Interviewer: The target is a DUF2767 domain-containing protein from Budvicia aquatica: MVAFPFSGNATIHHSLFILFVIYGRVMMSIENIKFMQDERCRIIGKAVCRLNTLGMEISRETIINTLHILISETDDVKLQQGIQQSIDMFIITNGKFN

The starting nanobody, numbered sequentially, is: QVQLQESGGGLVQAGGSLRLSCVASGRISSSSSMVWFRQAPGKERKFVAAITRVGESYAESVKGRFTISRDNAKNTVHLQMNSLKPEDTAVYYCHSYDSVTAKKYWGKGTQVTVSS

Co-folded model of the target and the binder:
């Protein structure tokens, strides 16, 4: 039996456990965010390379248009979702900060 | 399981207008991206306009002349085409992509011919 500060130790253990769970969730979220950002940059790069190969102007609009074409051309589900997320981010940020 | 049907194509004089419609036979999520592509004979399919959950996009060649719109209640997307030019002559295809289900659908196309 633990008739000592174990209730205090149990309180401290609870707090440390909660902090570890929260820390783990935050670290997993940070790693996922980094992966998604890297994937978006790679996808945008594909669009830029295609535009450059075709001799077309490179702009937010032409990148968005090319991303729509790329979705229509692939059956890779993860790639489709990454492309759509990239399109959404371009449209959302097109409003610019004021 | 979903079929897209384009309509509203035809022959029109340069400077004229046409309104294309794309009707889905089944339910399409309001978050789906709806896209118009066009393809001239012997050419690659090209992007025309898109309407997504977060906004609209247009090819530079049609900006200011074409307007895409969506009626979710009727599962319909429209493309209003004004100030038509001979270079707009193509088969116009409707495309649907739902990022949640990864379902993609194509229509059979509607011919638009703009005479000078």
């Amino acid at each position: 039996m633990v008739a000592f500060p174990f209730s205090g130790n149990a309180t401290i253990h609870h707090s440390l456990f909660i902090l570890f769970v929260i820390y783990g969730r935050v670290m997993m979220s940070i790693e996922n965010i980094k992966f998604m950002q890297d994937e978006r940059c790679r996808i945008i790069g594909k669009a830029v390379c295609r535009l450059n190969t075709l001799g077309m102007e490179i702009s937010r609009e032409t990148i968005i248009n090319t991303l729509h074409i790329l979705i229509s051309e692939t059956d890779d589900v993860k790639l489709q979702q990454g492309i759509q997320q990239s399109i959404d981010m371009f449209i959302i940020t097109n409003g610019k900060f004021n | 399981q979903v079929q897209l049907q384009e309509s509203g194509g035809g022959l029109v004089q340069a400077g004229g207008s046409l309104r294309l419609s794309c009707v889905a036979s089944g339910r399409i999520s309001s978050s789906s991206s709806m896209v118009w592509f066009r393809q001239a004979p012997g050419k690659e399919r090209k992007f025309v306009a898109a309407i997504t959950r977060v906004g609209e996009s247009y090819a530079e060649s049609v900006k200011g002349r074409f307007t895409i719109s969506r009626d979710n209640a009727k599962n319909t997307v429209h493309l209003q085409m004004n100030s038509l030019k001979p270079e707009d002559t193509a088969v116009y295809y409707c495309h649907s992509y739902d990022s949640v289900t990864a379902k993609k659908y194509w229509g059979k196309g509607t011919q638009v011919t703009v005479s000078s």

Designer: The structures and binding effects, however believable, are computed rather than measured.

Interviewer: Take V35I+Y58F+K104E. Binder Val35 rests on target His68, and Tyr58 grazes target Glu61 and Asn65. Binder Lys104 hydrogen-bonds to the target backbone at Ile71, Ser72 and Thr74, and pairs with Asp75. Tighter or looser binding?

Designer: Much looser, by prediction, with no reliable pose. Glutamate would face target Asp75 with a like charge, a plausible cause, though three residues change together.

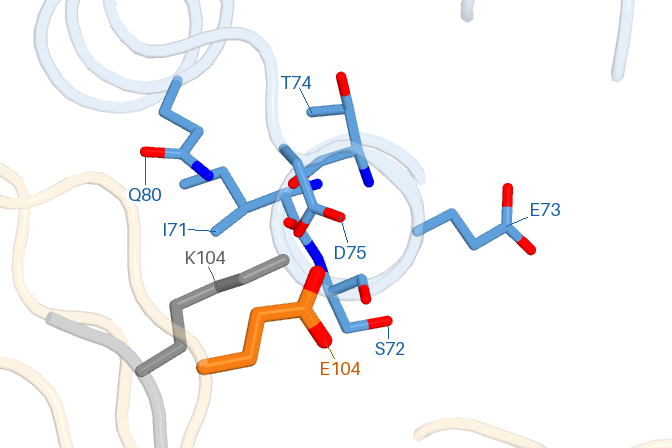
K104E on the reference pose near target Ile71, Ser72, Thr74 and Asp75, with the old side chain gray, the new one orange and target residues blue. Each close-up shows one of several predicted models, with close polar atoms joined by dashes; a bond that most other predictions lack is treated as absent in the text.

Interviewer: Rate V54I+A59I+K104E. In CDR2, Val54 lies against target Asp88, Ile91 and Ile92, while Ala59 skims target Glu61 and Asn65.

Designer: Very harmful, most likely. The model finds no convincing placement. The charge reversal at 104 is again a suspect, but isn't isolated.

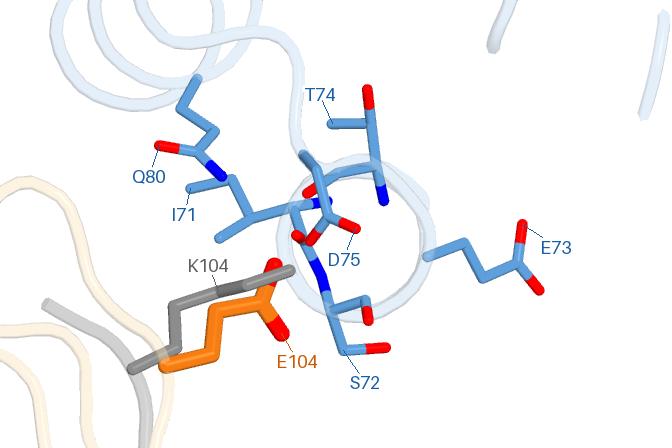
K104E on the reference pose, beside target Ile71, Ser72 and Asp75.

Interviewer: In CDR3, Tyr97 covers target Ile71, Gln80 and Gln84, and Ala102 meets target Val77. Would Y97T+A102L leave binding unaffected?

Designer: No, predicted binding drops, and the pose is uncertain. Threonine probably cannot span the surface that the aromatic ring covers.

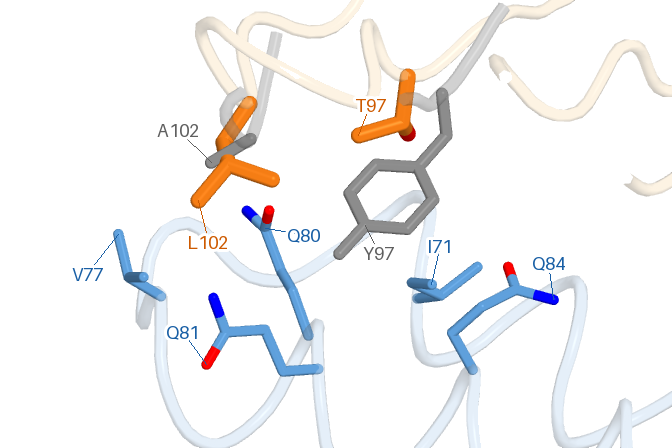
Y97T+A102L with target Ile71, Val77, Gln80 and Gln84.

Interviewer: Classify S57V+A59H+K104N, which replaces Lys104 and two light CDR2 contacts, including Ser57's with target Ile64, His68 and Ile91.

Designer: Predicted binding is greatly decreased, without a dependable pose. Asparagine lacks lysine's reach and positive charge, though the CDR2 mutations could also be responsible.

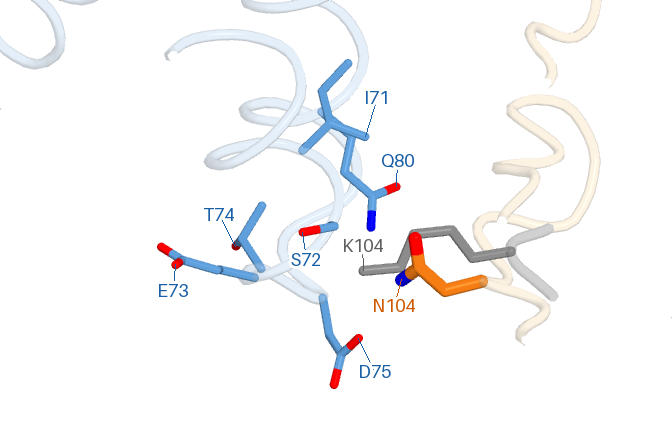
K104N on the reference pose, near target Ser72, Thr74 and Asp75.

Interviewer: S57A+A59L changes just those two lightly touching binder residues. Tighter or looser?

Designer: Far looser, the prediction says, and no pose is trustworthy. Such sparse contacts don't explain the loss.

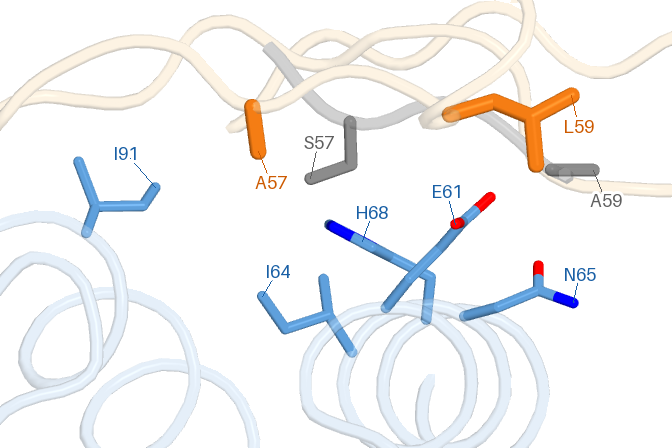
S57A+A59L with target Glu61, Ile64, Asn65 and His68.

Interviewer: How do you rate S33T+Y97E+S99T? Besides Tyr97's packing, it involves CDR1 Ser33's hydrogen bond to target Gln84 and Ser99's backbone bond to target Gln81.

Designer: Harmful, most likely. Both hydrogen bonds disappear, though Thr99 contacts target Gln84, and Glu97 keeps only target Ile71. Binder Lys104 loses its bonds to target Ser72 and Asp75, suggesting that CDR3 sits less well.

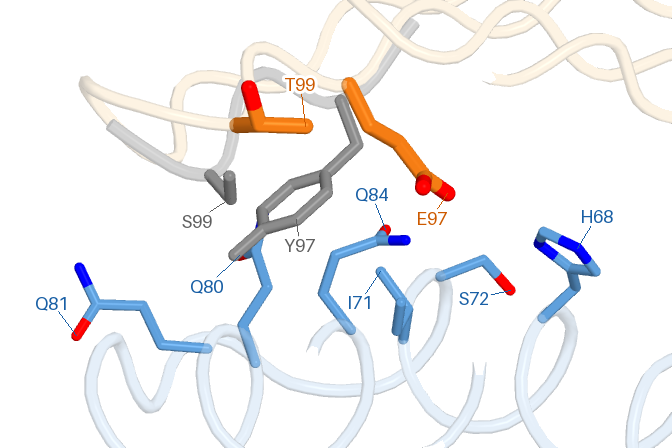
Y97E+S99T with target Ile71, Gln80, Gln81 and Gln84.

Interviewer: Binder Ala50 sits against target His68, Arg53 forms a salt bridge with target Asp88, and Tyr58 makes only glancing contact. Is binding unaffected by A50N+R53E+Y58S?

Designer: No, it is expected to fall steeply, with no credible pose. Glu53 may repel target Asp88, and asparagine may crowd target His68.

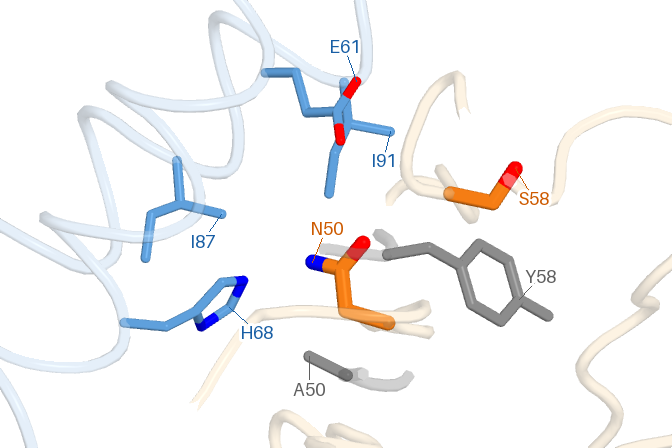
A50N+Y58S near target Glu61, His68 and Ile91.

Interviewer: Classify M34E+E56T+S99R. Binder Met34 and Glu56 have no lasting target contact, and Ser99 has its backbone bond to target Gln81.

Designer: Increased, as predicted binding goes, so this becomes the reference. Arg99 lies against target Gln84 and bridges to Asp88, which binder Arg53 and Val54 release. Binder Ser57 gains a hydrogen bond to target Asn65, and Tyr58's backbone gains one to target Glu61. Arginine's long, positive side chain plausibly helps, but the other two mutations, though still out of contact, may contribute.

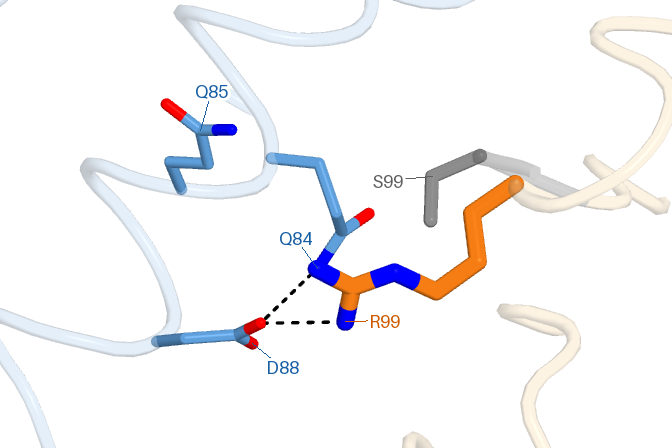
S99R with target Gln84, Gln85 and Asp88.

Interviewer: Binder Val54 now contacts target Ile91, Tyr58's backbone bonds to target Glu61 and Asn65, and Tyr97 packs as before. Tighter or looser after V54I+Y58F+Y97D?

Designer: Predicted to be much looser, with the placement unresolved. A short, charged aspartate seems a poor substitute for a ring against target Ile71.

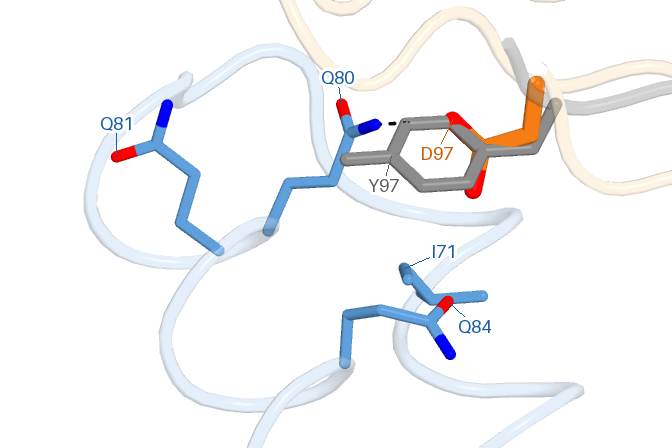
Y97D with target Ile71, Gln80 and Gln84.

Interviewer: Rate Y58D+A59L, given those Tyr58 backbone bonds and Ala59's faint contact with target Asn65.

Designer: Strongly harmful, most likely. Asp58 keeps the bond to target Asn65 but loses the one to Glu61, and Leu59 adds no packing. Binder Glu60 also ends up near target Glu61, so acidic groups may be repelling each other.

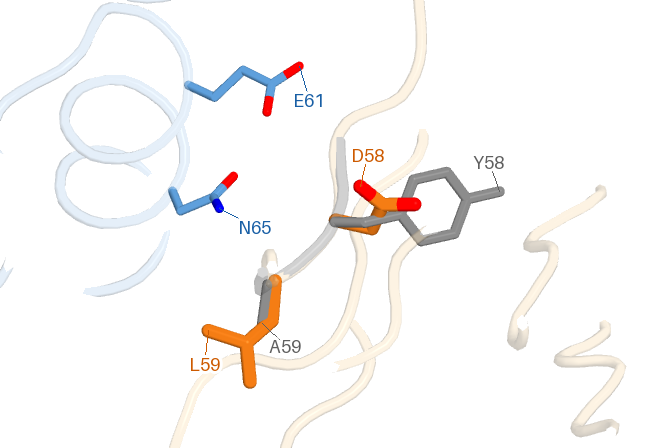
Y58D+A59L beside target Glu61 and Asn65.

Interviewer: Binder Ser57 hydrogen-bonds to target Glu61 and Asn65, and Arg99 pairs with target Asp88. Would S57K+R99E leave binding as it is?

Designer: No, computed binding drops sharply, and no clear pose emerges. Glu99 would turn attraction to target Asp88 into repulsion, and lysine may not fit where serine does.

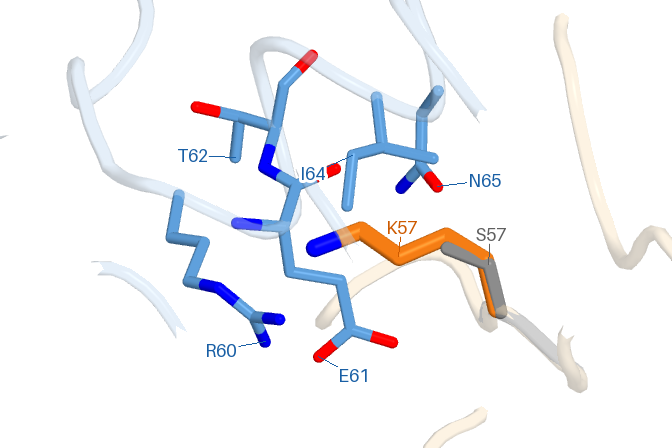
S57K on the reference pose, near target Glu61, Ile64 and Asn65.

Interviewer: Classify S57Y+Y97D, which replaces that hydrogen-bonding serine and the ring over target Ile71.

Designer: Greatly decreased in the prediction, with no settled pose. Added bulk at 57 and lost packing at 97 are both reasonable explanations.

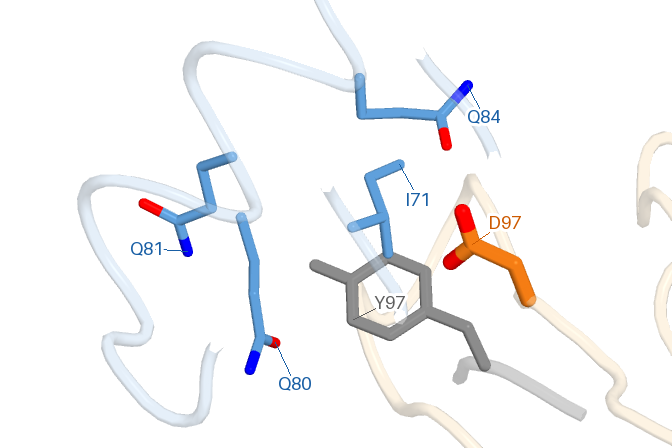
Y97D beside target Ile71, Gln80, Gln81 and Gln84.

Interviewer: With binder Val54 on target Ile91 and Ala102 on target Val77, is binding tighter or looser after V54L+A102S?

Designer: Tighter, by prediction, making this the reference. Leu54 reaches target Asp88, Ile91 and Ile92, Ser102 stays on target Val77, and binder Ser57 gains packing against target Glu61. Leucine's reach may suit the hydrophobic patch, although neither mutation is tested alone.

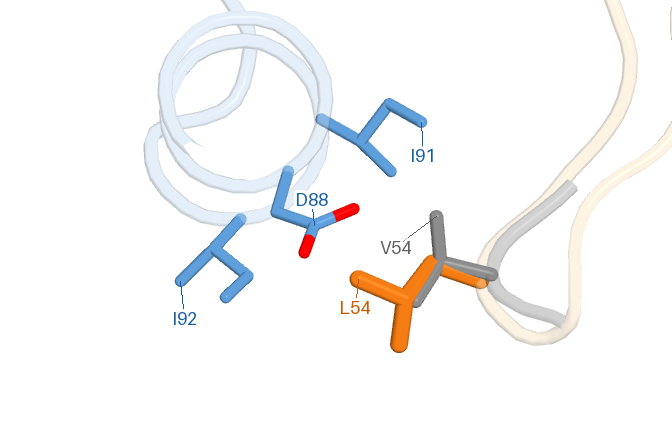
V54L with target Asp88, Ile91 and Ile92.

Interviewer: Rate Y58D+Y97R+R99Y. These binder positions supply the backbone bonds to target Glu61 and Asn65, the packing on Ile71 and the bridge to Asp88.

Designer: Very harmful, most likely, leaving the pose in doubt. Swapping ring and charge within CDR3 probably separates each from its partner, and Asp58 adds an acid near target Glu61.

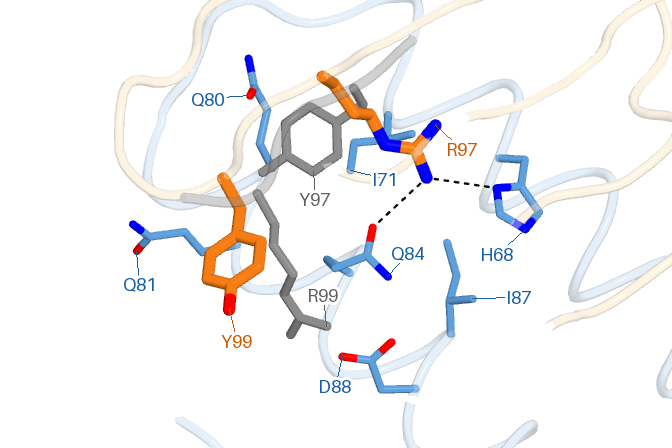
Y97R+R99Y with target Ile71, Gln80, Gln84 and Asp88.

Interviewer: Is binding unaffected by A50H+S57R+Y97F? Binder Ala50 meets target His68, Ser57 meets target Glu61 and Asn65, and Tyr97 covers target Ile71 and two glutamines.

Designer: No, a large drop is predicted, without a reliable pose. Bulk at 50 and 57 may crowd the target helix, so this says little about phenylalanine itself.

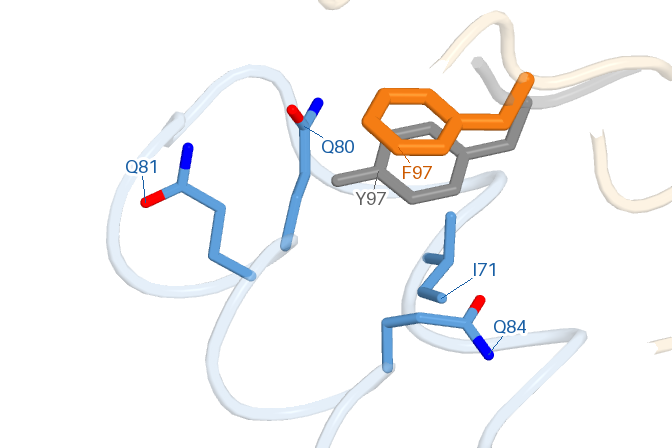
Y97F on the reference pose, with target Ile71, Gln80 and Gln84.

Interviewer: Classify S57I+R99P, at the binder residues bonded to target Asn65 and Asp88.

Designer: Expected binding is greatly decreased. Ile57 contacts target Ile64 and Ile91, Pro99 keeps only target Gln84, and binder Arg53 resumes its bridge to target Asp88. But binder Ser33 and Tyr58 lose their hydrogen bonds, and the new packing apparently doesn't compensate.

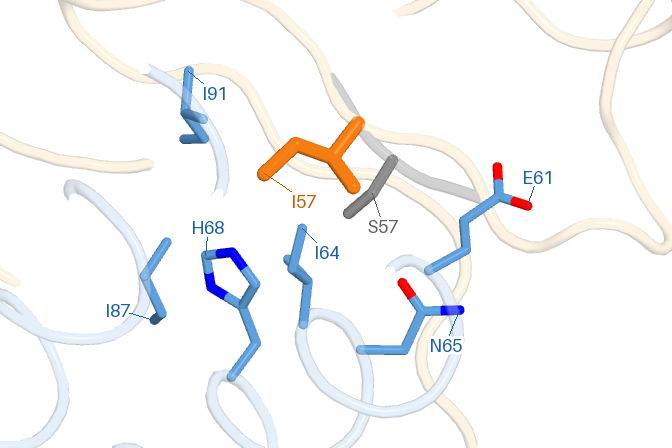
S57I with target Glu61, Ile64, Asn65 and Ile91.

Interviewer: S57F+R99P+S102A changes the same two positions, plus Ser102 against target Val77. Tighter or looser?

Designer: Far looser, as modelled. Phe57 lies on target Ile64 and Ile91, Pro99 on Gln84 and Ala102 on Val77. Neither phenylalanine nor proline can supply the former hydrogen bond or salt bridge, which probably matters.

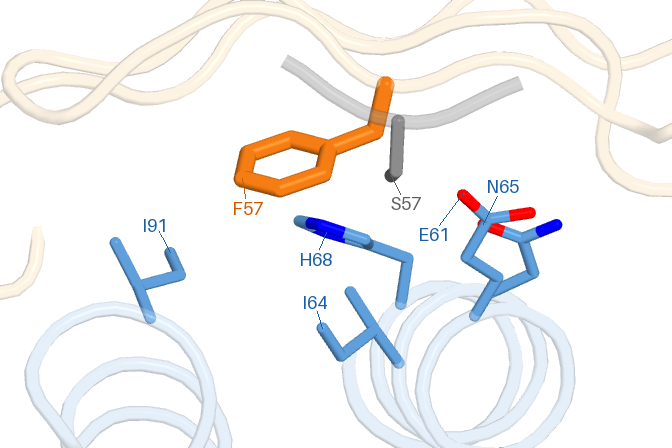
S57F with target Glu61, Ile64, Asn65 and Ile91.

Interviewer: Which design is best overall?

Designer: The one carrying M34E+V54L+E56T+S99R+A102S: QVQLQESGGGLVQAGGSLRLSCVASGRISSSSSEVWFRQAPGKERKFVAAITRLGTSYAESVKGRFTISRDNAKNTVHLQMNSLKPEDTAVYYCHSYDRVTSKKYWGKGTQVTVSS

Its predicted binding is far better than the start's, with moderate confidence in the interface.

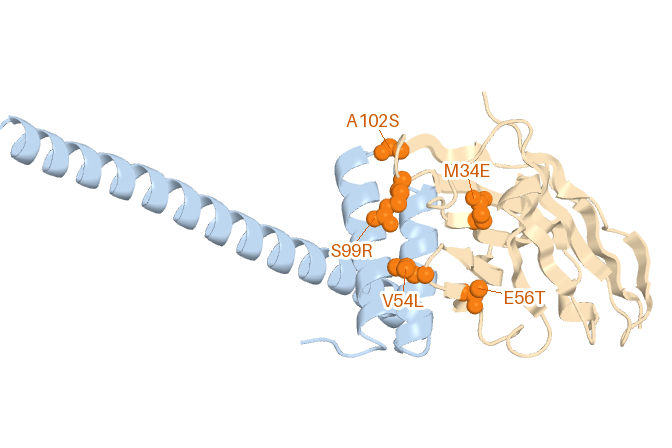
The final complex, with the target pale blue, the binder pale orange and side chains changed from the start as orange spheres.

Interviewer: What does this target want from a binder?

Designer: The predictions favor positive side chains facing its acids: binder Arg99 at target Asp88, Lys104 at Asp75 and Lys63 at Glu61. They favor binder Tyr97 across target Ile71, Gln80 and Gln84, and Leu54 on target Ile91 and Ile92. Small polar residues, binder Ser33 and Ser57, bond to target Gln84 and Asn65, with Tyr58's backbone adding hydrogen bonds nearby. Binder Val35, Phe37, Phe47, Ala50, His95 and Trp106 cover the helix around target His68, Ile69 and Ser72.

They disfavor acids at binder positions 53, 58, 97, 99 and 104, larger residues at 50, 57 and 59, and losing the ring at 97. Since every variant combines mutations, each of these preferences remains an inference.